# Interface chemistry of a minibinder against the isomerase PM1503

## The starting design and its site

The starting design is a helical minibinder of 63 residues, modelled against strands and adjoining loops of PM1503, an uncharacterized isomerase from Pasteurella multocida. All structures and binding effects described here are computed, not measured.

Target sequence: MLTPYAYHLVNVFAETYFGGNPLAVFPQADGLTDQQMQLIARQFNLSETVFVHQTTESSAVRKLRIFTPDYELPFAGHPTIGAAFVLHQQLNLPETYLLQTQAGLVKLFHEAKQICFGLQNHIDVEVIDDNLPQYTQLLGLSESDIAQIAWINTGSRQLLIQLTSLNALKTCQIHPALFQQIVKQSALYLWFVEQNQANVRLFFGSNGAVVEDPGTGSAAANLGGLCLKNGLTPLNWRIYQGDEIQRPNRLTLQVDESETIYVGGKVIAVGCGELFVPSGEGEPSQGCR

Starting design: SMEDEEKLLLSVYIDLAREAIRMLRDPENMDKDEFQRILDMMVFTAEAFIEAAERREERERAQ

Co-folded model of the target and the binder:
């Protein structure tokens, strides 16, 4: 017996129809097993697929389960925003509400067709002030191209490197062996800011290669945390990401006077459909062993 | 001192309260069902805050 599950395809952080970071959203996923959700995410083969369940927290509207093709994430920024886009309309939600994730509660905030998640997490900062030649070699840049190096954690620990020019950002060449040695399984975020606009690039390791992500909410949150620790808040920045890989993403980064970090953007709906799934009525699949 | 969860719940409660106050100041345009929904969410958020604060206090006493 096959059960239909409705899904929506959206582009998050999109200001052009085929820009942004793609996402599949299942707004009514109760009844799917853990194994079925993982297989469905593999089937879609997008960066993430998000499944919406009834919440176990009365303060939250719904619970999100977020999957890559290979494993579950406890939280991810653009899947949360994309799920919020679908849910806000379907459930006629107010401008502010909570969603539950495996990592805990997440604040959602809608304003001027932007959808933001808000964080008040502890901020860990580790400034790097030695071995500059290692980082110039990592980036294929000169010492005059680098302004600041720090590890930041507001939820995901990442290496943030402030560059001194847009040209340095656009011309850098990541050295794969040094990336593996220095960044390891984390991510590298390059940023340049001028007059409340930041151009950024995010790199991560996948199957021995260095891969560029087109739009990264967790890294924008880390940038907000770094700015807070450096006394550069309140702030309201527009972030340009993904242009170097022809996949423009546009994010908003805000840090208010209560020190909440908001990361957001616009969402464009691009499709919907139904996925037919075999019944999972508590009978375990023999292939899940 | 308040933990991250408590701070988040308080932030949401305050935003919902601001929305409720704006509706009360413009009663000619108020949708009563929407207003009641906001009040219900404020109650659930406040209850979650109290529960989180009580859990924190119990952990501190158990140390």
């Amino acid at each position: 017996m096959l059960t239909p599950y409705a899904y929506h395809l959206v582009n998050v952080f999109a200001e052009t129809y085929f820009g942004g970071n793609p996402l599949a959203v299942f707004p009514q996923a109760d009844g799917l097993t853990d194994q079925q959700m993982q297989l469905i995410a593999r089937q879609f083969n997008l960066s993430e697929t998000v499944f919406v369940h009834q919440t176990t927290e009365s303060s939250a509207v719904r619970k999100l389960r977020i999957f890559t093709p290979d494993y579950e994430l406890p939280f991810a920024g653009h899947p949360t925003i994309g799920a919020a886009f679908v849910l806000h309309q379907q459930l006629n939600l107010p401008e502010t509400y909570l969603l539950q994730t495996q990592a805990g509660l997440v604040k959602l905030f809608h304003e001027a067709k932007q959808i933001c998640f808000g964080l008040q997490n502890h901020i860990d900062v580790e400034v790097i002030d030695d071995n500059l030649p290692q980082y110039t070699q990592l980036l294929g840049l000169s010492e005059s191209d680098i302004a600041q190096i720090a590890w930041i954690n507001t939820g995901s620990r990442q290496l943030l490197i402030q560059l001194t020019s847009l040209n340095a950002l656009k011309t850098c060449q990541i050295h794969p062996a040094l990336f593996q040695q220095i960044v390891k399984q984390s991510a590298l975020y390059l940023w340049f800011v001028e007059q409340n606009q930041a151009n950024v690039r995010l790199f991560f390791g996948s199957n021995g290669a260095v891969v560029e992500d087109p739009g990264t909410g967790s890294a924008a949150a880390n940038l907000g945390g770094l700015c807070l620790k450096n006394g550069l808040t309140p702030l309201n920045w527009r972030i340009y990401q993904g242009d170097e890989i022809q996949r423009p993403n546009r994010l908003t980064l805000q840090v208010d006077e209560s020190e909440t970090i908001y990361v957001g953007g616009k969402v464009i709906a691009v499709g919907c459909g139904e996925l037919f799934v075999p019944s999972g009525e508590g009978e375990p699949s023999q292939g899940c062993r | 001192s308040m933990e991250d969860e408590e701070k988040l719940l308080l932030s949401v409660y305050i935003d919902l309260a601001r929305e409720a106050i704006r509706m009360l100041r413009d009663p000619e345009n108020m949708d009563k069902d929407e207003f009641q929904r906001i009040l219900d969410m404020m109650v659930f958020t406040a209850e979650a805050f109290i529960e989180a604060a009580e859990r924190r206090e119990e952990r501190e006493r158990a140390q």

On the binder's first helix, L8, L9 and V12 cover a patch formed by target T96, L98 and L105 to K107. Binder S11 hydrogen-bonds to target K107, and binder D15 forms a salt bridge with the same lysine. On the binder's second helix, R37 hydrogen-bonds to the backbone of target N92, M41 lies against target P94 and Y97, and F44 meets target S58.

## The strand surface and its flanking loops

Step 1 applies L9K and F44W to the starting design, in which the leucine touches target L105 and the phenylalanine target S58. Computed binding goes down, and neither edit is kept. The lysine forms a salt bridge with target E57 and contacts S59, L98 and L105, while the tryptophan reaches target V61 and hydrogen-bonds to the S58 backbone. Binder D4 and K7 lose their hold on target Q120 to H122, which may outweigh these gains.

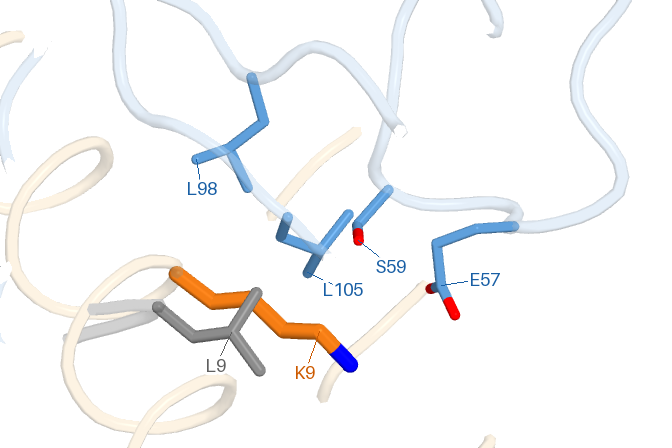
Binder edit L9K, with the old side chain in gray, the new one in orange, and target E57, S59, L98 and L105 in blue. In every panel, a dashed line is a polar contact in that particular model; the description keeps to bonds found in a majority of the models.

Step 2 combines D15Y and R37H, replacing the binder's partners for target K107 and the N92 backbone. The pair is predicted to weaken binding greatly and is dropped. The variant cannot be placed reliably on the target. Losing a polar anchor from each helix is a plausible cause, though the two effects cannot be separated.

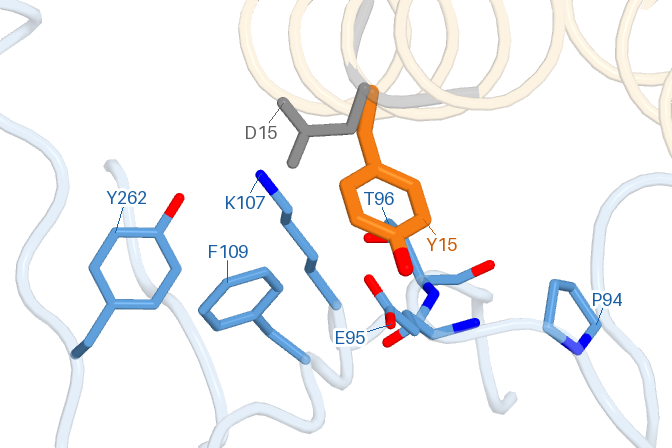
Binder edit D15Y, overlaid on the earlier design's pose, with target T96, K107, F109 and Y262.

In step 3, D4P replaces an aspartate that touches target N121 and hydrogen-bonds to the H122 backbone. Computed binding goes up sharply, and this variant becomes the running best. The proline rests against target Q120 and H122, and binder E19 gains contact with target E95. Proline is well tolerated in the first turn of a helix, where its rigid ring may steady the binder while offering a compact packing surface.

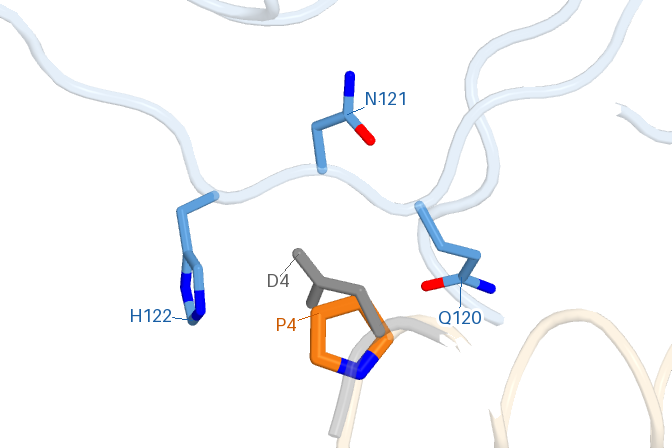
Binder edit D4P beside target Q120, N121 and H122.

Step 4 introduces E5F at a glutamate that only grazes target L105. The variant underperforms the running best in silico, so the glutamate stays. The phenylalanine makes fuller contact with target L105, which does not explain the decline. One possibility is that a negative charge better stabilizes the helix's amino-terminal end.

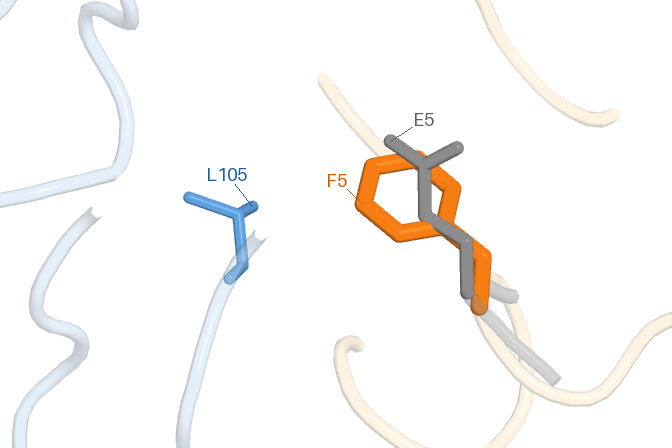
Binder edit E5F next to target L105.

Step 5, V12M, lengthens a side chain seated among target T96, L98 and K107. The edit is predicted to be strongly deleterious and is discarded. Methionine keeps those neighbours and adds target Y97, but binder P4 parts from target Q120, binder L16 from target P94, and binder E19 from the target E95 backbone. Losses on both sides of the edit suggest that the longer residue unseats the helix.

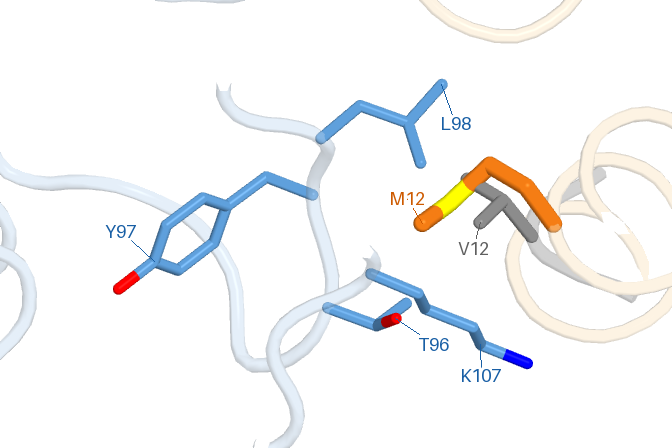
Binder edit V12M among target T96, Y97, L98 and K107.

Step 6 pairs D15P with E19K. The aspartate contacts target T96 and K107, while the glutamate lies against target P94 and E95, bonding to the latter's backbone despite their like charges. Computed binding falls steeply, and the running best stands. No dependable bound arrangement emerges. A mid-helix proline probably distorts the backbone as well as removing the salt bridge, which could mask any benefit of the charge reversal.

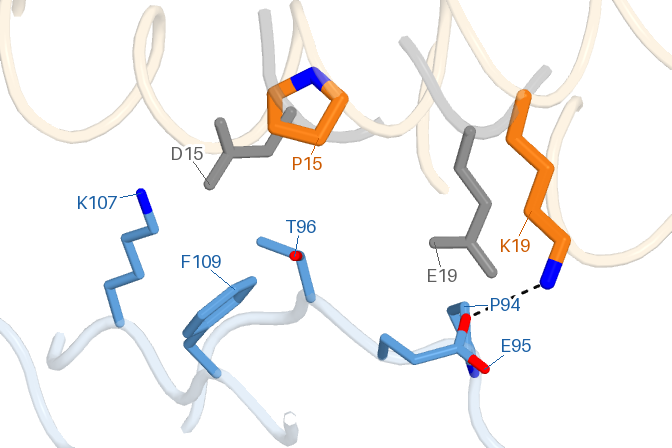
Binder edits D15P and E19K with target P94, E95, T96, K107 and F109.

## The target loops around S58 and P94

Step 7 makes the edit F44P, where the aromatic ring leans on target S58. It is predicted to be neutral and is not carried forward. Proline still touches target S58. Binder L16 takes over from V12 against target T96, and binder E19 loses both its hydrogen bond and its charge repulsion with target E95. The aromatic ring appears to be dispensable.

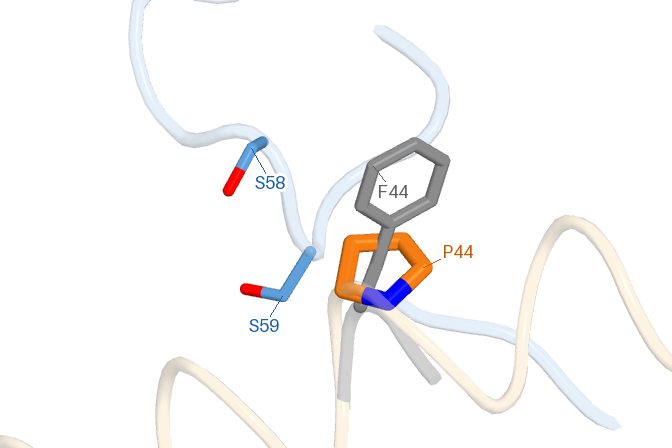
Binder edit F44P beside target S58 and S59.

In step 8, L16T and M41I alter residues that both touch target P94, with the methionine also reaching Y97. The variant underperforms by a wide margin in silico and is set aside. The threonine contacts target T96 instead, and the isoleucine retains only target P94. These shorter, β-branched residues may pack less well and favor helices less, but neither can be blamed individually.

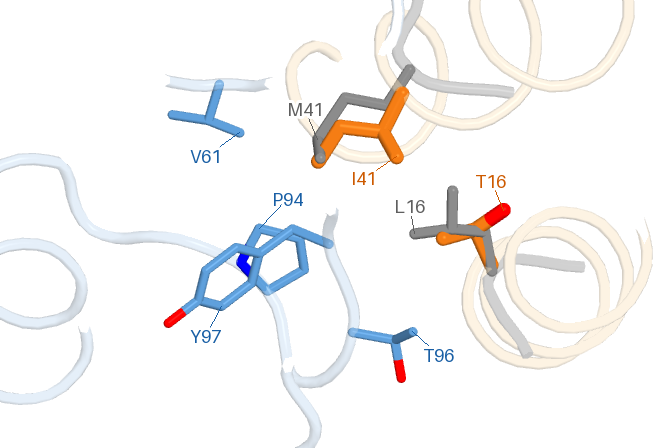
Binder edits L16T and M41I with target V61, P94, T96 and Y97.

Step 9 combines F44P, opposite target S58, with T45V, at a threonine that just brushes target S59. Together they are predicted to strengthen binding, and both enter the running best. The proline keeps its contact with target S58 and the valine settles against S59, although binder P4, E19 and I38 lose some packing. Since F44P alone is neutral, the gain points to T45V, at least alongside proline. Exchanging a hydroxyl for a methyl group may suit this partly covered position.

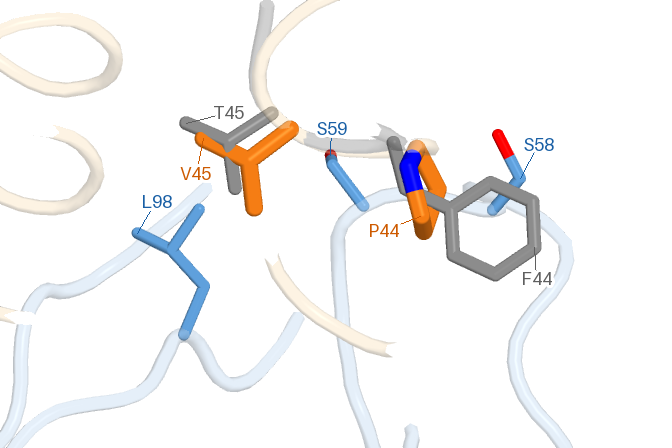
Binder edits F44P and T45V with target S58, S59 and L98.

Step 10 brings together D15N, at the salt bridge to target K107, and M41Y, at the contact with target P94 and Y97. The combination is predicted to be highly deleterious and is not retained. Its placement is too uncertain to assign contacts. Asparagine lacks the charge for a salt bridge, and tyrosine may be too bulky for the methionine's niche; either could account for the result.

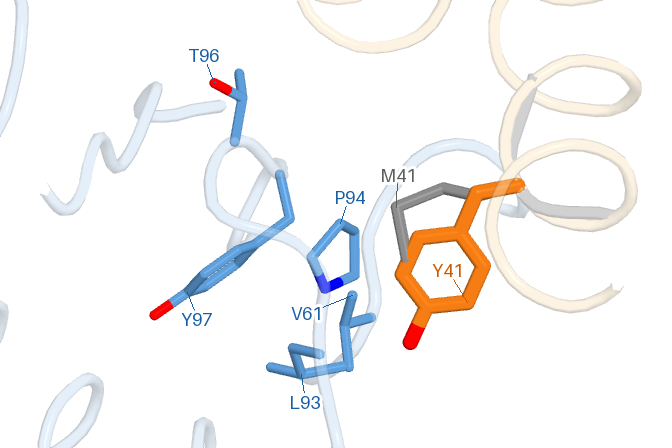
Binder edit M41Y, overlaid on the earlier design's pose, with target V61, L93, P94 and Y97.

In step 11, I38R replaces an isoleucine in marginal contact with target P94. Computed binding is essentially unchanged, so the isoleucine remains. The arginine lies along target P94 and forms a salt bridge with E95. Binder L16 again displaces V12 at target T96, and binder V45 leaves target S59. An exposed ion pair may return little more than it costs in lost hydration and mobility.

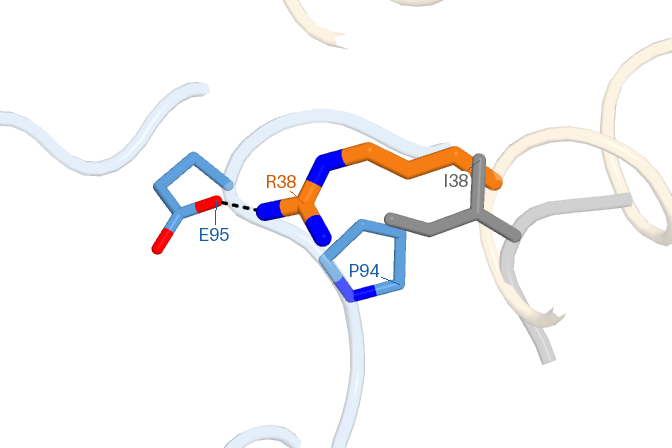
Binder edit I38R near target P94 and E95.

Step 12 joins E34K, at a glutamate with no lasting target contact, to P44R, opposite target S58. This variant outperforms the running best in silico and replaces it. The lysine reaches target N92, and the arginine maintains contact with S58. Binder E19 gains packing against target P94 and E95, and binder R22 forms a salt bridge with that glutamate. Added positive charge may suit this region, though neither edit is isolated. Binder V45 separates from target S59, so its earlier benefit may not depend on that contact.

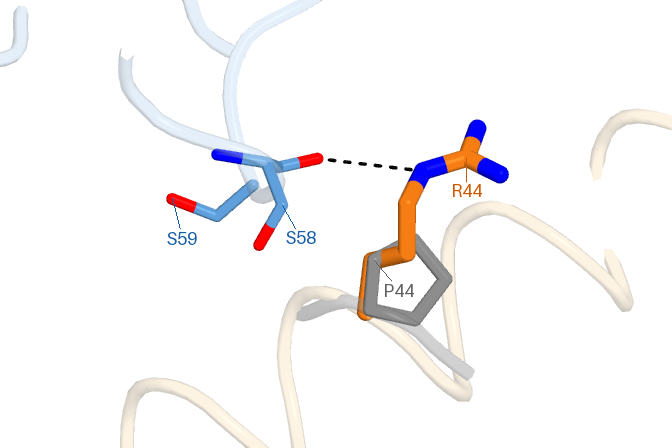
Binder edit P44R beside target S58 and S59.

## The surface around target K107 and Q120

Step 13 tests K7Y, where the lysine rests against target Q120. The variant performs on a par with the running best in silico and is not adopted. Tyrosine touches the same glutamine, suggesting that this contact requires neither a charge nor a ring.

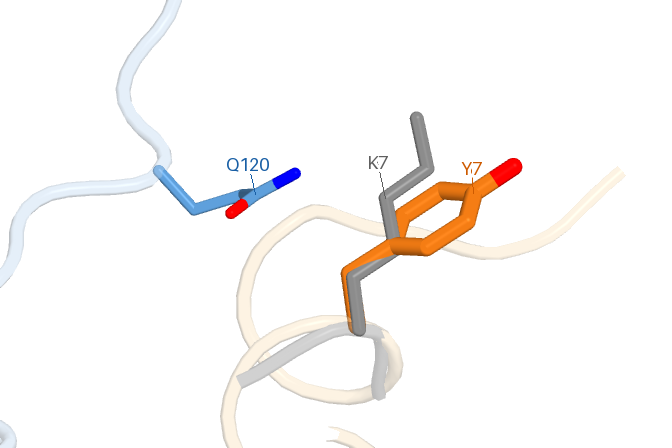
Binder edit K7Y next to target Q120.

Step 14 combines S11T, at the hydrogen bond to target K107, with R44K, at the contact with target S58. Computed binding holds steady, and the running best is unchanged. Both interactions persist, presumably because threonine preserves the hydroxyl and lysine the long, positively charged chain.

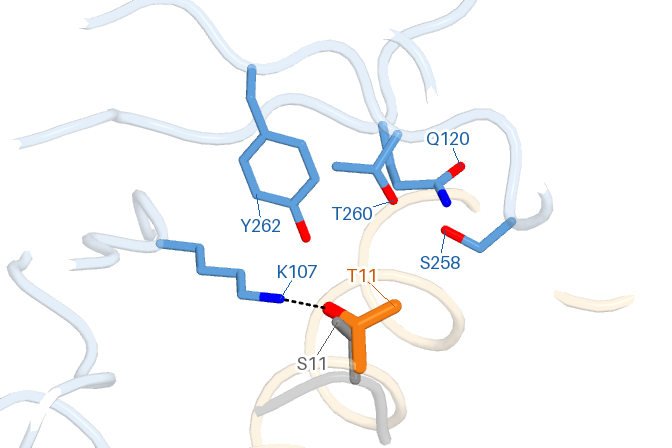
Binder edit S11T with target K107, Q120, S258, T260 and Y262.

In step 15, L8T replaces a leucine lying on target L98, L105 and K107, and L16Q replaces one lying on target P94. The pair is predicted to be neutral and is not kept. The threonine only skims the target, and binder M41 loses target Y97, but the glutamine lies against target T96 and hydrogen-bonds to its backbone. That bond may offset the lost packing. The result also suggests that losing target Y97 does not by itself explain step 8.

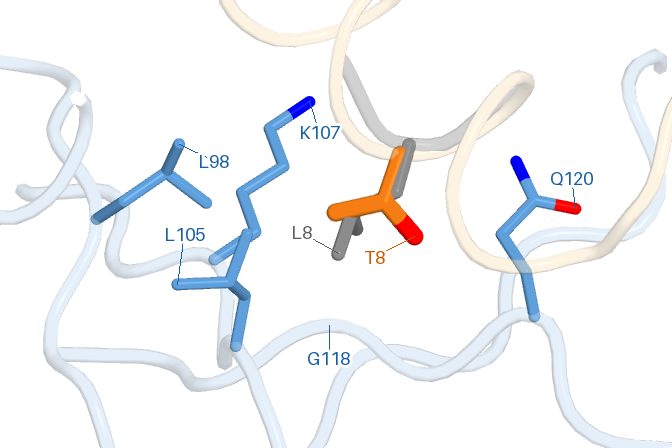
Binder edit L8T with target L98, L105, K107, G118 and Q120.

## The interface as a whole

The best design of the series carries D4P, E34K, F44R and T45V relative to the start. It is predicted to bind far more strongly, and its interface is modelled with confidence.

Final design: SMEPEEKLLLSVYIDLAREAIRMLRDPENMDKDKFQRILDMMVRVAEAFIEAAERREERERAQ

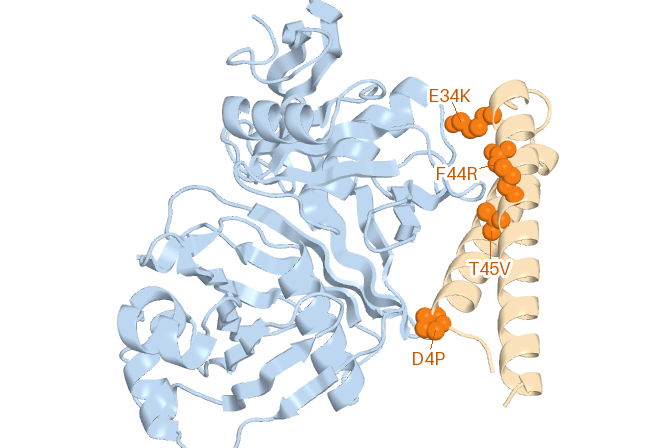
The final complex, with the target in pale blue, the binder in pale orange, and side chains that differ from the start as orange spheres.

The predictions favor a first helix that sits closely on the target's strands, with a compact hydrophobic residue at binder position 12, a hydroxyl at 11 and an acidic side chain at 15, all meeting target K107. Every variant lacking binder D15 fares much worse, although each carries a second edit. Binder L8, L16 and M41 supply the surrounding packing, and binder R37 holds the backbone of target N92. The two leucines can give way together to threonine and glutamine without predicted gain or loss.

Toward the edges, the predictions favor proline at binder position 4, valine at 45, and positive residues at 34 and 44 taken together, while positions 7, 38 and 44 tolerate quite different side chains. They argue against a longer residue at binder position 12, phenylalanine at 5, lysine at 9 paired with tryptophan at 44, and the tested combinations that replace binder D15, R37 or M41. On this target, an added contact seems worth having only if the first helix stays well seated.